# Mutating a minibinder against a LysR family regulator

The target is a LysR family transcriptional regulator from Actinobacillus, possibly just one domain of it.

Target sequence: METVKALLILGKVLDAGNMSQVARELGISSSAVSQHIRQLEKHYGIRVLNRTTRKISPTEAGQILWQGAKEIEHALVSNISTKSDRSSNRF

Starting binder: SPEARLAVEILKFLVEEAKAIVRRVRESGDPSLREELIRESIERFKRRFGSESEFVRLFTKFLRLLVNA

In silico complex, binder last:
Amino acid sequence: METVKALLILGKVLDAGNMSQVARELGISSSAVSQHIRQLEKHYGIRVLNRTTRKISPTEAGQILWQGAKEIEHALVSNISTKSDRSSNRF
Amino acid sequence: SPEARLAVEILKFLVEEAKAIVRRVRESGDPSLREELIRESIERFKRRFGSESEFVRLFTKFLRLLVNA
Repeated sequence: METVKALLILGKVLDAGNMSQVARELGISSSAVSQHIRQLEKHYGIRVLNRTTRKISPTEAGQILWQGAKEIEHALVSNISTKSDRSSNRF
Repeated sequence: SPEARLAVEILKFLVEEAKAIVRRVRESGDPSLREELIRESIERFKRRFGSESEFVRLFTKFLRLLVNA
């Protein structure tokens, strides 16, 4: 629920490298974007972004989650290309 | 999109499992427990998301990266 939204927002922020751009795309404030990511970090007890300067960069865990999201989504999209699997309710 | 939603659900499960493994290995003081816990997580993944070999491989890859990070 909130975790799913926060993971989507994290991916968008890392893709864009810019919280303000993602905030604009989502129709919410930049502080709300940051808050979703902070809530994700608090919930799982991990840091996903380095916040040492104004530059957005992922931590090691953030990079893994970012790359994992891309590879998993790509595999799901590729799996749709098989004719029989397009009509299946599994996955 | 449905694919993006499923990817995020898998990612959520991945993070939860990695956190649990790291915690349990730390509490046990026995690094050899890690491999057993990874195997158990792979079985839970299969039960929830299916046994498709590509997705099992991806889950396993990123689980190992997270628990070793």

Every structure and binding effect described here is computed, not measured.

## K12R and E54K

Problem: How does the starting binder, our first template, respond to K12R in helix 1 and E54K in helix 3?

Solution: The mutant is predicted to bind worse. In the template, Lys12 rests against the target's Thr3, and Glu54 against its Ala75. The mutant cannot be placed reliably, so its contacts offer no explanation, and the template stays.

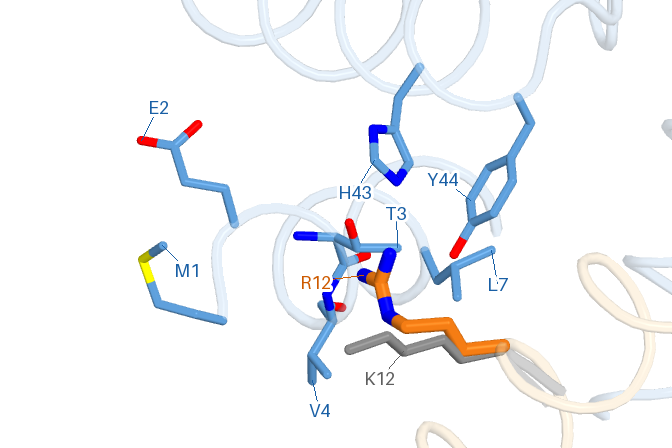
K12R overlaid on the template's pose near target Thr3, Val4 and Leu7, with the old side chain gray, the new one orange and target residues blue. The close-ups each come from a single predicted structure, whose polar contacts are dashed; the discussion ignores those that don't recur across predictions.

## A7M and F49I

Problem: What comes of pairing A7M in helix 1 with F49I in helix 2?

Solution: The pair underperforms in silico and is dropped. Binder Ala7 sits against target Ile72 and Glu73, while Phe49 has no consistent contact with the target. Methionine might crowd the interface, or isoleucine might unsettle the binder's fold, but the mutant's pose is too uncertain to tell.

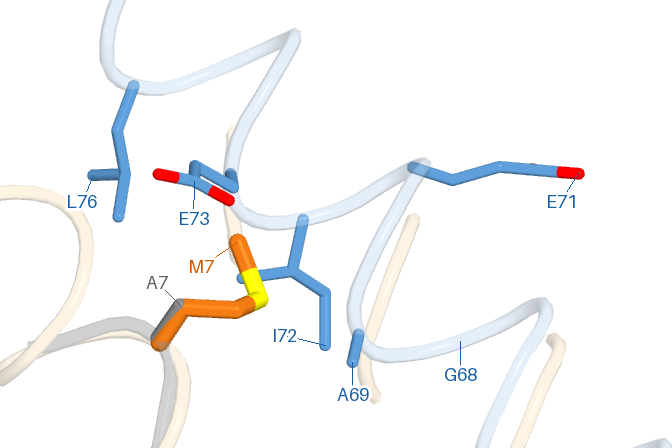
A7M overlaid on the template's pose near target Ile72, Glu73 and Leu76.

## F62R

Problem: What does F62R, a swap from aromatic to charged in helix 3, do?

Solution: It is expected to hurt, so phenylalanine stays. The binder's ring lies across target Gln67, Gly68 and Glu71. Arginine could in principle pair with that glutamate, but no dependable pose emerges to show what it does.

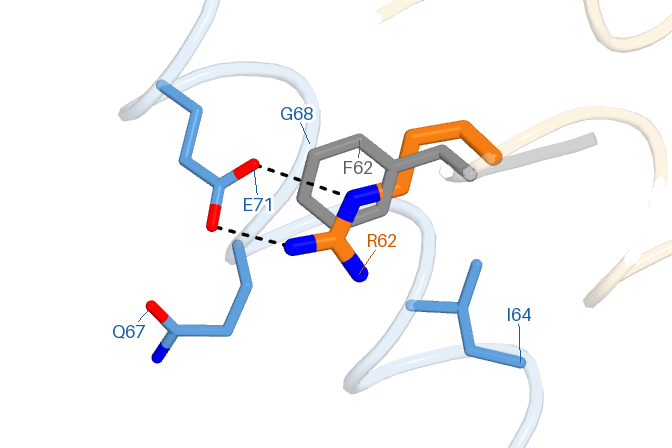
F62R beside target Ile64, Gln67, Gly68 and Glu71.

## E3R, I10F and K12R

Problem: How does helix 1 take E3R, I10F and K12R together?

Solution: Predicted affinity is lower, and all three are discarded. In the template, Glu3 lies against target Leu76, Val77 and Ile80, Ile10 against Ile72, and Lys12 against Thr3. The mutant's placement is unreliable. K12R has now appeared in two weaker mutants, but never alone, so it cannot be singled out.

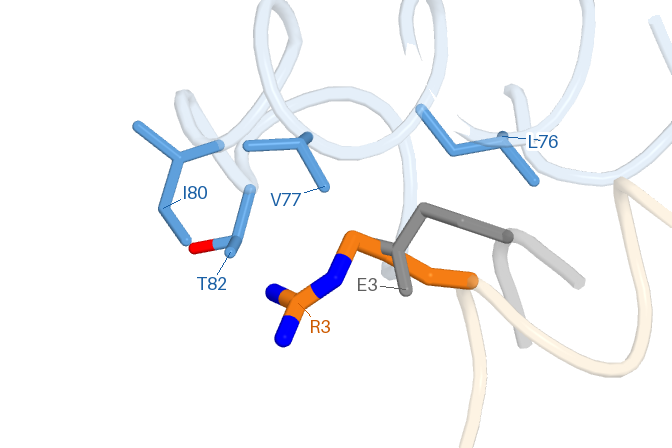
E3R near target Leu76, Val77 and Ile80.

## F62Y and A69L

Problem: What happens with F62Y in helix 3 and A69L at the binder's C-terminus?

Solution: The mutant is predicted to bind far better and becomes the template. Tyr62 keeps the ring's contacts with target Gln67, Gly68 and Glu71, reaches Ile64 and adds a hydrogen bond to Glu71. Where Ala69 only grazed the target, the longer Leu69 settles against Glu60, Ala61 and Ile64. Binder Leu58 also picks up target Ile72. Both the new polar bond and the extra nonpolar burial could contribute, and their shares are unknown.

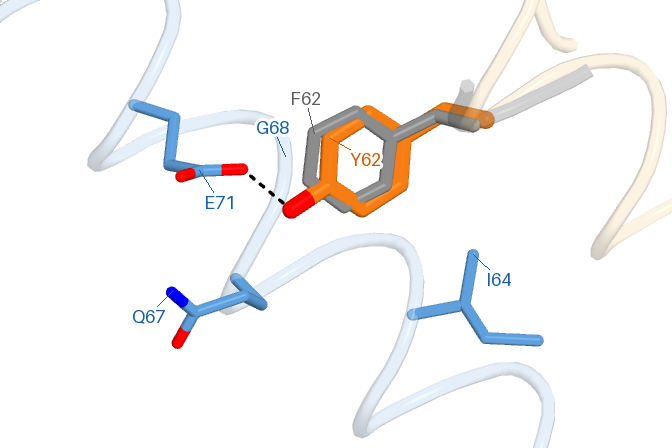
F62Y with target Ile64, Gln67, Gly68 and Glu71.

## L65F

Problem: How does L65F, which puts a ring in helix 3, compare with the template?

Solution: It is inferior by the score, and the template stands. Leucine and phenylalanine both touch target Ile64, so the contacts leave the drop unexplained. The extra bulk finds no new partner.

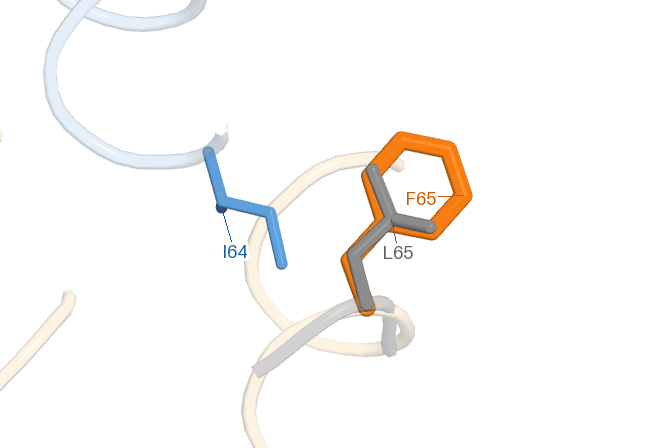
L65F next to target Ile64.

## E9Q

Problem: Does removing a charge from helix 1 with E9Q matter?

Solution: Predicted affinity is about the same, so the mutation is not kept. Binder Glu9 only brushes target Val4, and glutamine makes no lasting contact. The charge appears to count for little here.

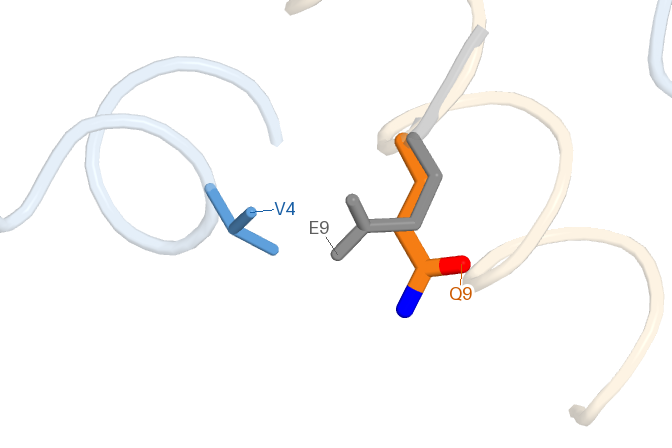
E9Q near target Val4.

## E3L and I10W

Problem: What is the effect of E3L and I10W, both in helix 1?

Solution: Together they are expected to hurt, and neither is adopted. Leu3 retains target Val77 and Ile80 but loses Leu76. Trp10 touches target Ile72, as isoleucine did, while binder Ala7 loses its contact with that residue. The large indole may crowd this spot, though either mutation could be responsible.

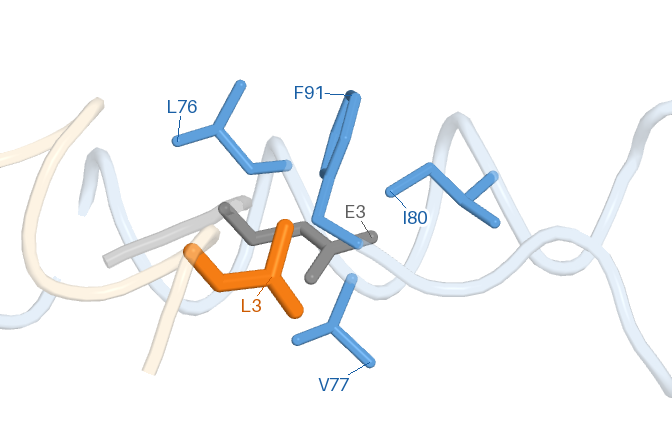
E3L with target Leu76, Val77 and Ile80.

## L65K

Problem: How does a positive charge in helix 3 fare with L65K?

Solution: This mutant outperforms the template in silico and replaces it. Binder Lys65 leans on target Ile64 just as leucine did, so the contacts do not account for the gain. Perhaps the position is partly exposed, suiting a chain with a nonpolar stem and a tip that can stay in water.

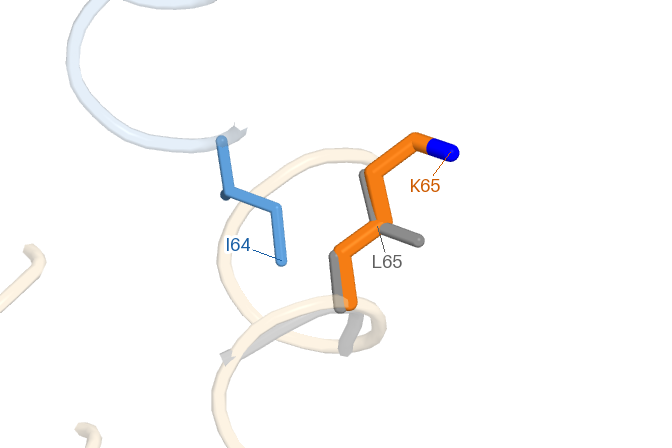
L65K next to target Ile64.

## E54R

Problem: What follows from reversing a charge in helix 3 with E54R?

Solution: Predicted affinity is far lower, so Glu54 stays. Arginine gives up the contact with target Ala75 and forms a hydrogen bond to Asn79 instead, which hardly explains so large a drop. The earlier mutant carrying E54K also fell behind, suggesting that positive charge is unwelcome at this binder position.

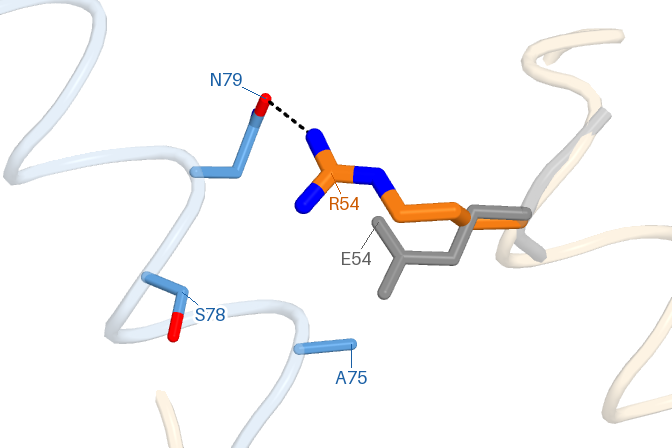
E54R near target Ala75, Ser78 and Asn79.

## V8A

Problem: What does trimming a side chain in helix 1 with V8A do?

Solution: The mutant is predicted to bind better and is the new template. Binder Val8 touched target Val4, Leu7 and Leu8, whereas alanine touches only Leu8. Meanwhile, binder Glu9 now meets target Val4, and binder Leu11 meets target Ala69. The smaller residue may let the helix settle closer, and alanine is also a better helix former than valine.

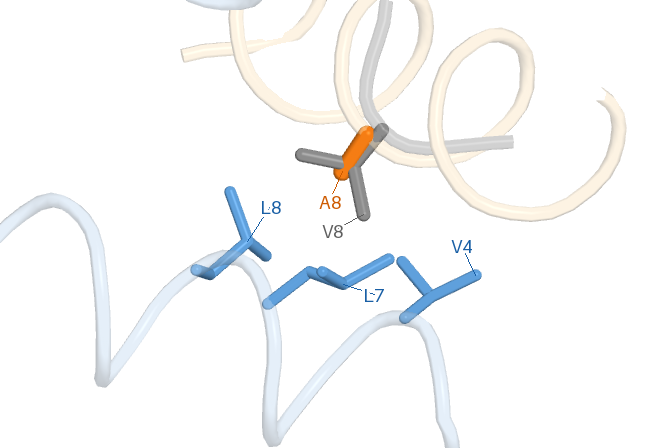
V8A facing target Val4, Leu7 and Leu8.

## E3Q and L58Y

Problem: How do E3Q in helix 1 and L58Y in helix 3 perform together?

Solution: The mutant roughly ties by the score, leaving the template unchanged. Gln3 preserves the contacts with target Leu76, Val77 and Ile80, which suggests they do not require a negative charge. Tyr58 still touches target Glu71 but loses Ile72.

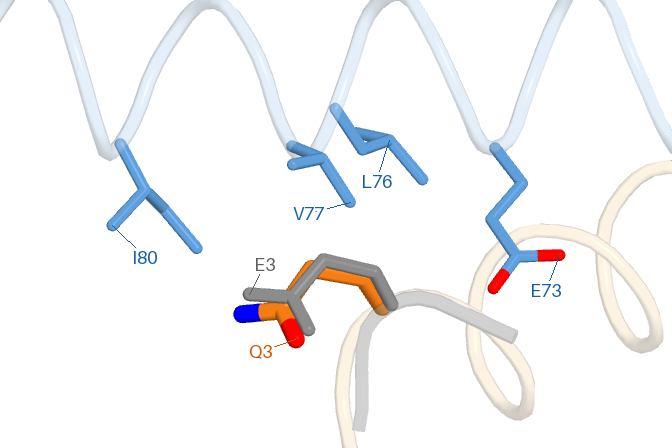
E3Q with target Leu76, Val77 and Ile80.

## A4E

Problem: What about adding an acid to helix 1 with A4E?

Solution: It is expected to make little difference and is left out. Binder Ala4 scarcely reaches target Leu8 and Glu73. Glutamate contacts both and forms a salt bridge with target Lys12, but its charge also sits close to that of Glu73. Attraction and repulsion may cancel.

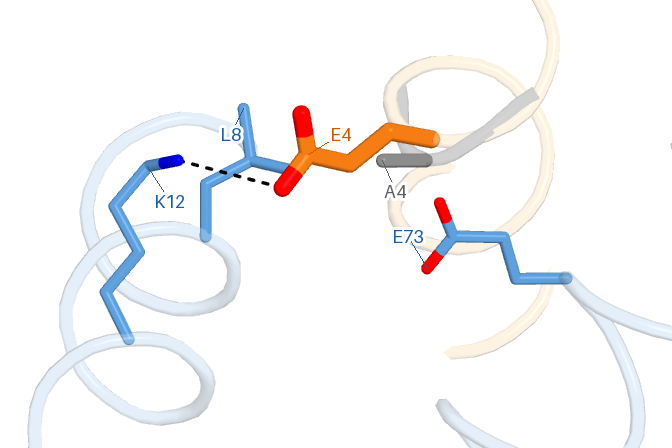
A4E among target Leu8, Lys12 and Glu73.

## E9I, V15L and K65E

Problem: What is the combined effect of E9I and V15L in helix 1 and K65E in helix 3?

Solution: The mutant is superior by the score, and all three enter the template. Ile9 offers target Val4 a nonpolar partner in place of an acid. Leu15 keeps valine's contacts with target Tyr44 and Leu65 and extends to Leu7. Glu65 rests on target Ile64, as lysine did. Better hydrophobic packing is a plausible cause, but no mutation here is tested alone.

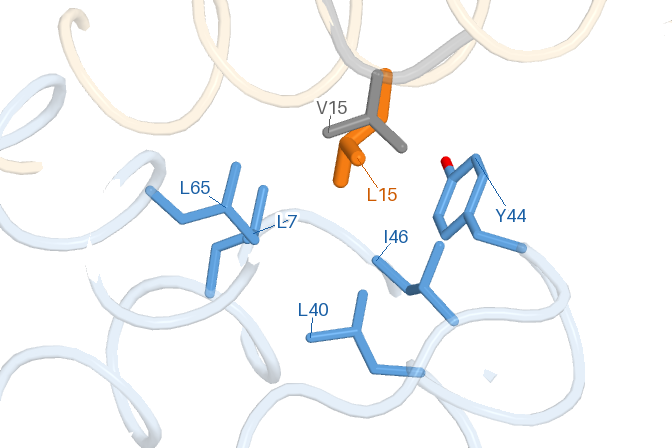
V15L among target Leu7, Leu40, Tyr44, Ile46 and Leu65.

## R5T and Y62N

Problem: How does the binder handle smaller side chains from R5T in helix 1 and Y62N in helix 3?

Solution: The mutant is predicted to bind about as well, and the template is retained. Thr5, like arginine, only skims target Val4 and Leu8. Asn62 loses tyrosine's hydrogen bond and makes only faint contact with target Ile64, Gly68 and Glu71. The contacts do not explain why this costs so little.

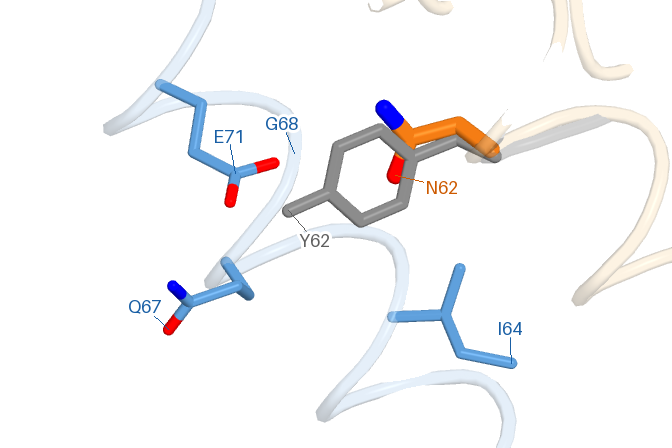
Y62N near target Ile64, Gln67, Gly68 and Glu71.

## E3K and Y62K

Problem: What do two lysines, E3K in helix 1 and Y62K in helix 3, bring?

Solution: The mutant is about level in silico, so neither is carried forward. Lys3 keeps target Leu76 and Val77 but loses Ile80. Lys62 touches target Gly68 and trades the hydrogen bond to Glu71 for a salt bridge. Binder Ala8 and Leu11 gain target Val4 and Ile72 respectively, while binder Ala7 and Leu58 lose Glu73 and Ile72. These shifts may offset each other.

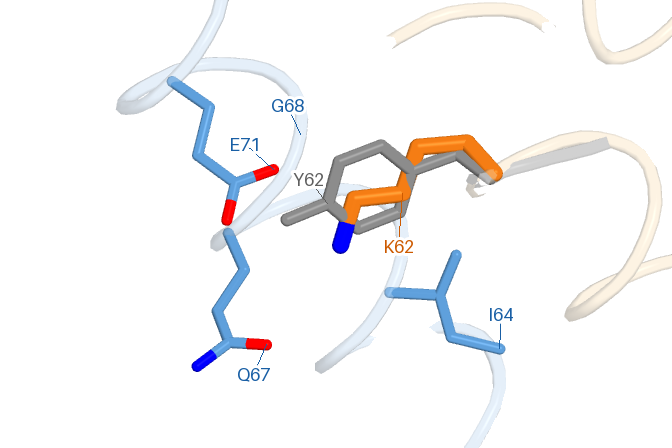
Y62K with target Ile64, Gln67, Gly68 and Glu71.

## What this target wants

The best design carries V8A, E9I, V15L, F62Y, L65E and A69L. It has a confidently modelled interface and is predicted to bind far better than the starting binder.

Final binder: SPEARLAAIILKFLLEEAKAIVRRVRESGDPSLREELIRESIERFKRRFGSESEFVRLFTKYLRELVNL

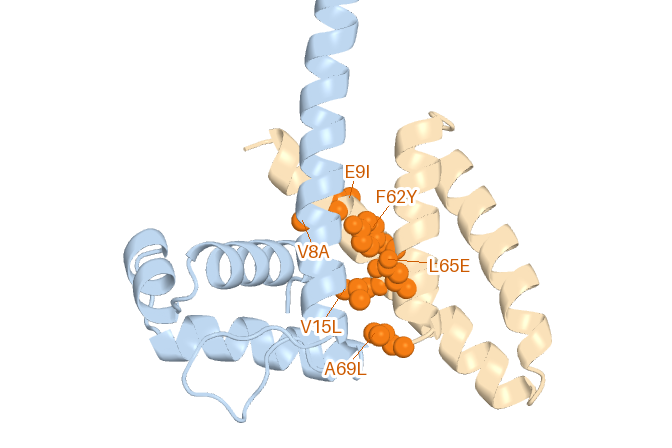
The final complex, with the target pale blue, the binder pale orange and side chains that differ from the start as orange spheres.

The predictions favor a largely nonpolar face on binder helix 1. Leu6, Ala7, Ile10 and Leu11 cover target Leu76, Ile72 and Ala69, while Ala8, Ile9 and Leu15 meet Leu8, Val4, Leu7, Tyr44 and Leu65. Position 8 does better small. At the edges, binder Glu3 lies along target Leu76, Val77 and Ile80, and binder Glu16 and Lys19 hydrogen-bond to target Tyr44 and the His43 backbone, respectively.

On helix 3, the favored design sets Phe55 against target Ala75, Leu76 and Asn79, and Leu58 against Glu71 and Ile72. Binder Lys61 and Tyr62 give target Glu71 polar partners, although the tyrosine appears replaceable in the later template. Around target Ile64, the predictions favor leucines at binder positions 66 and 69 and a flexible, charged side chain at 65.

The single mutations to avoid, by these predictions, are arginine at binder position 54 above all, then arginine at 62 and phenylalanine at 65. Larger residues at 7 and 10, and arginine at 12, are also suspect, though they appear only alongside other mutations.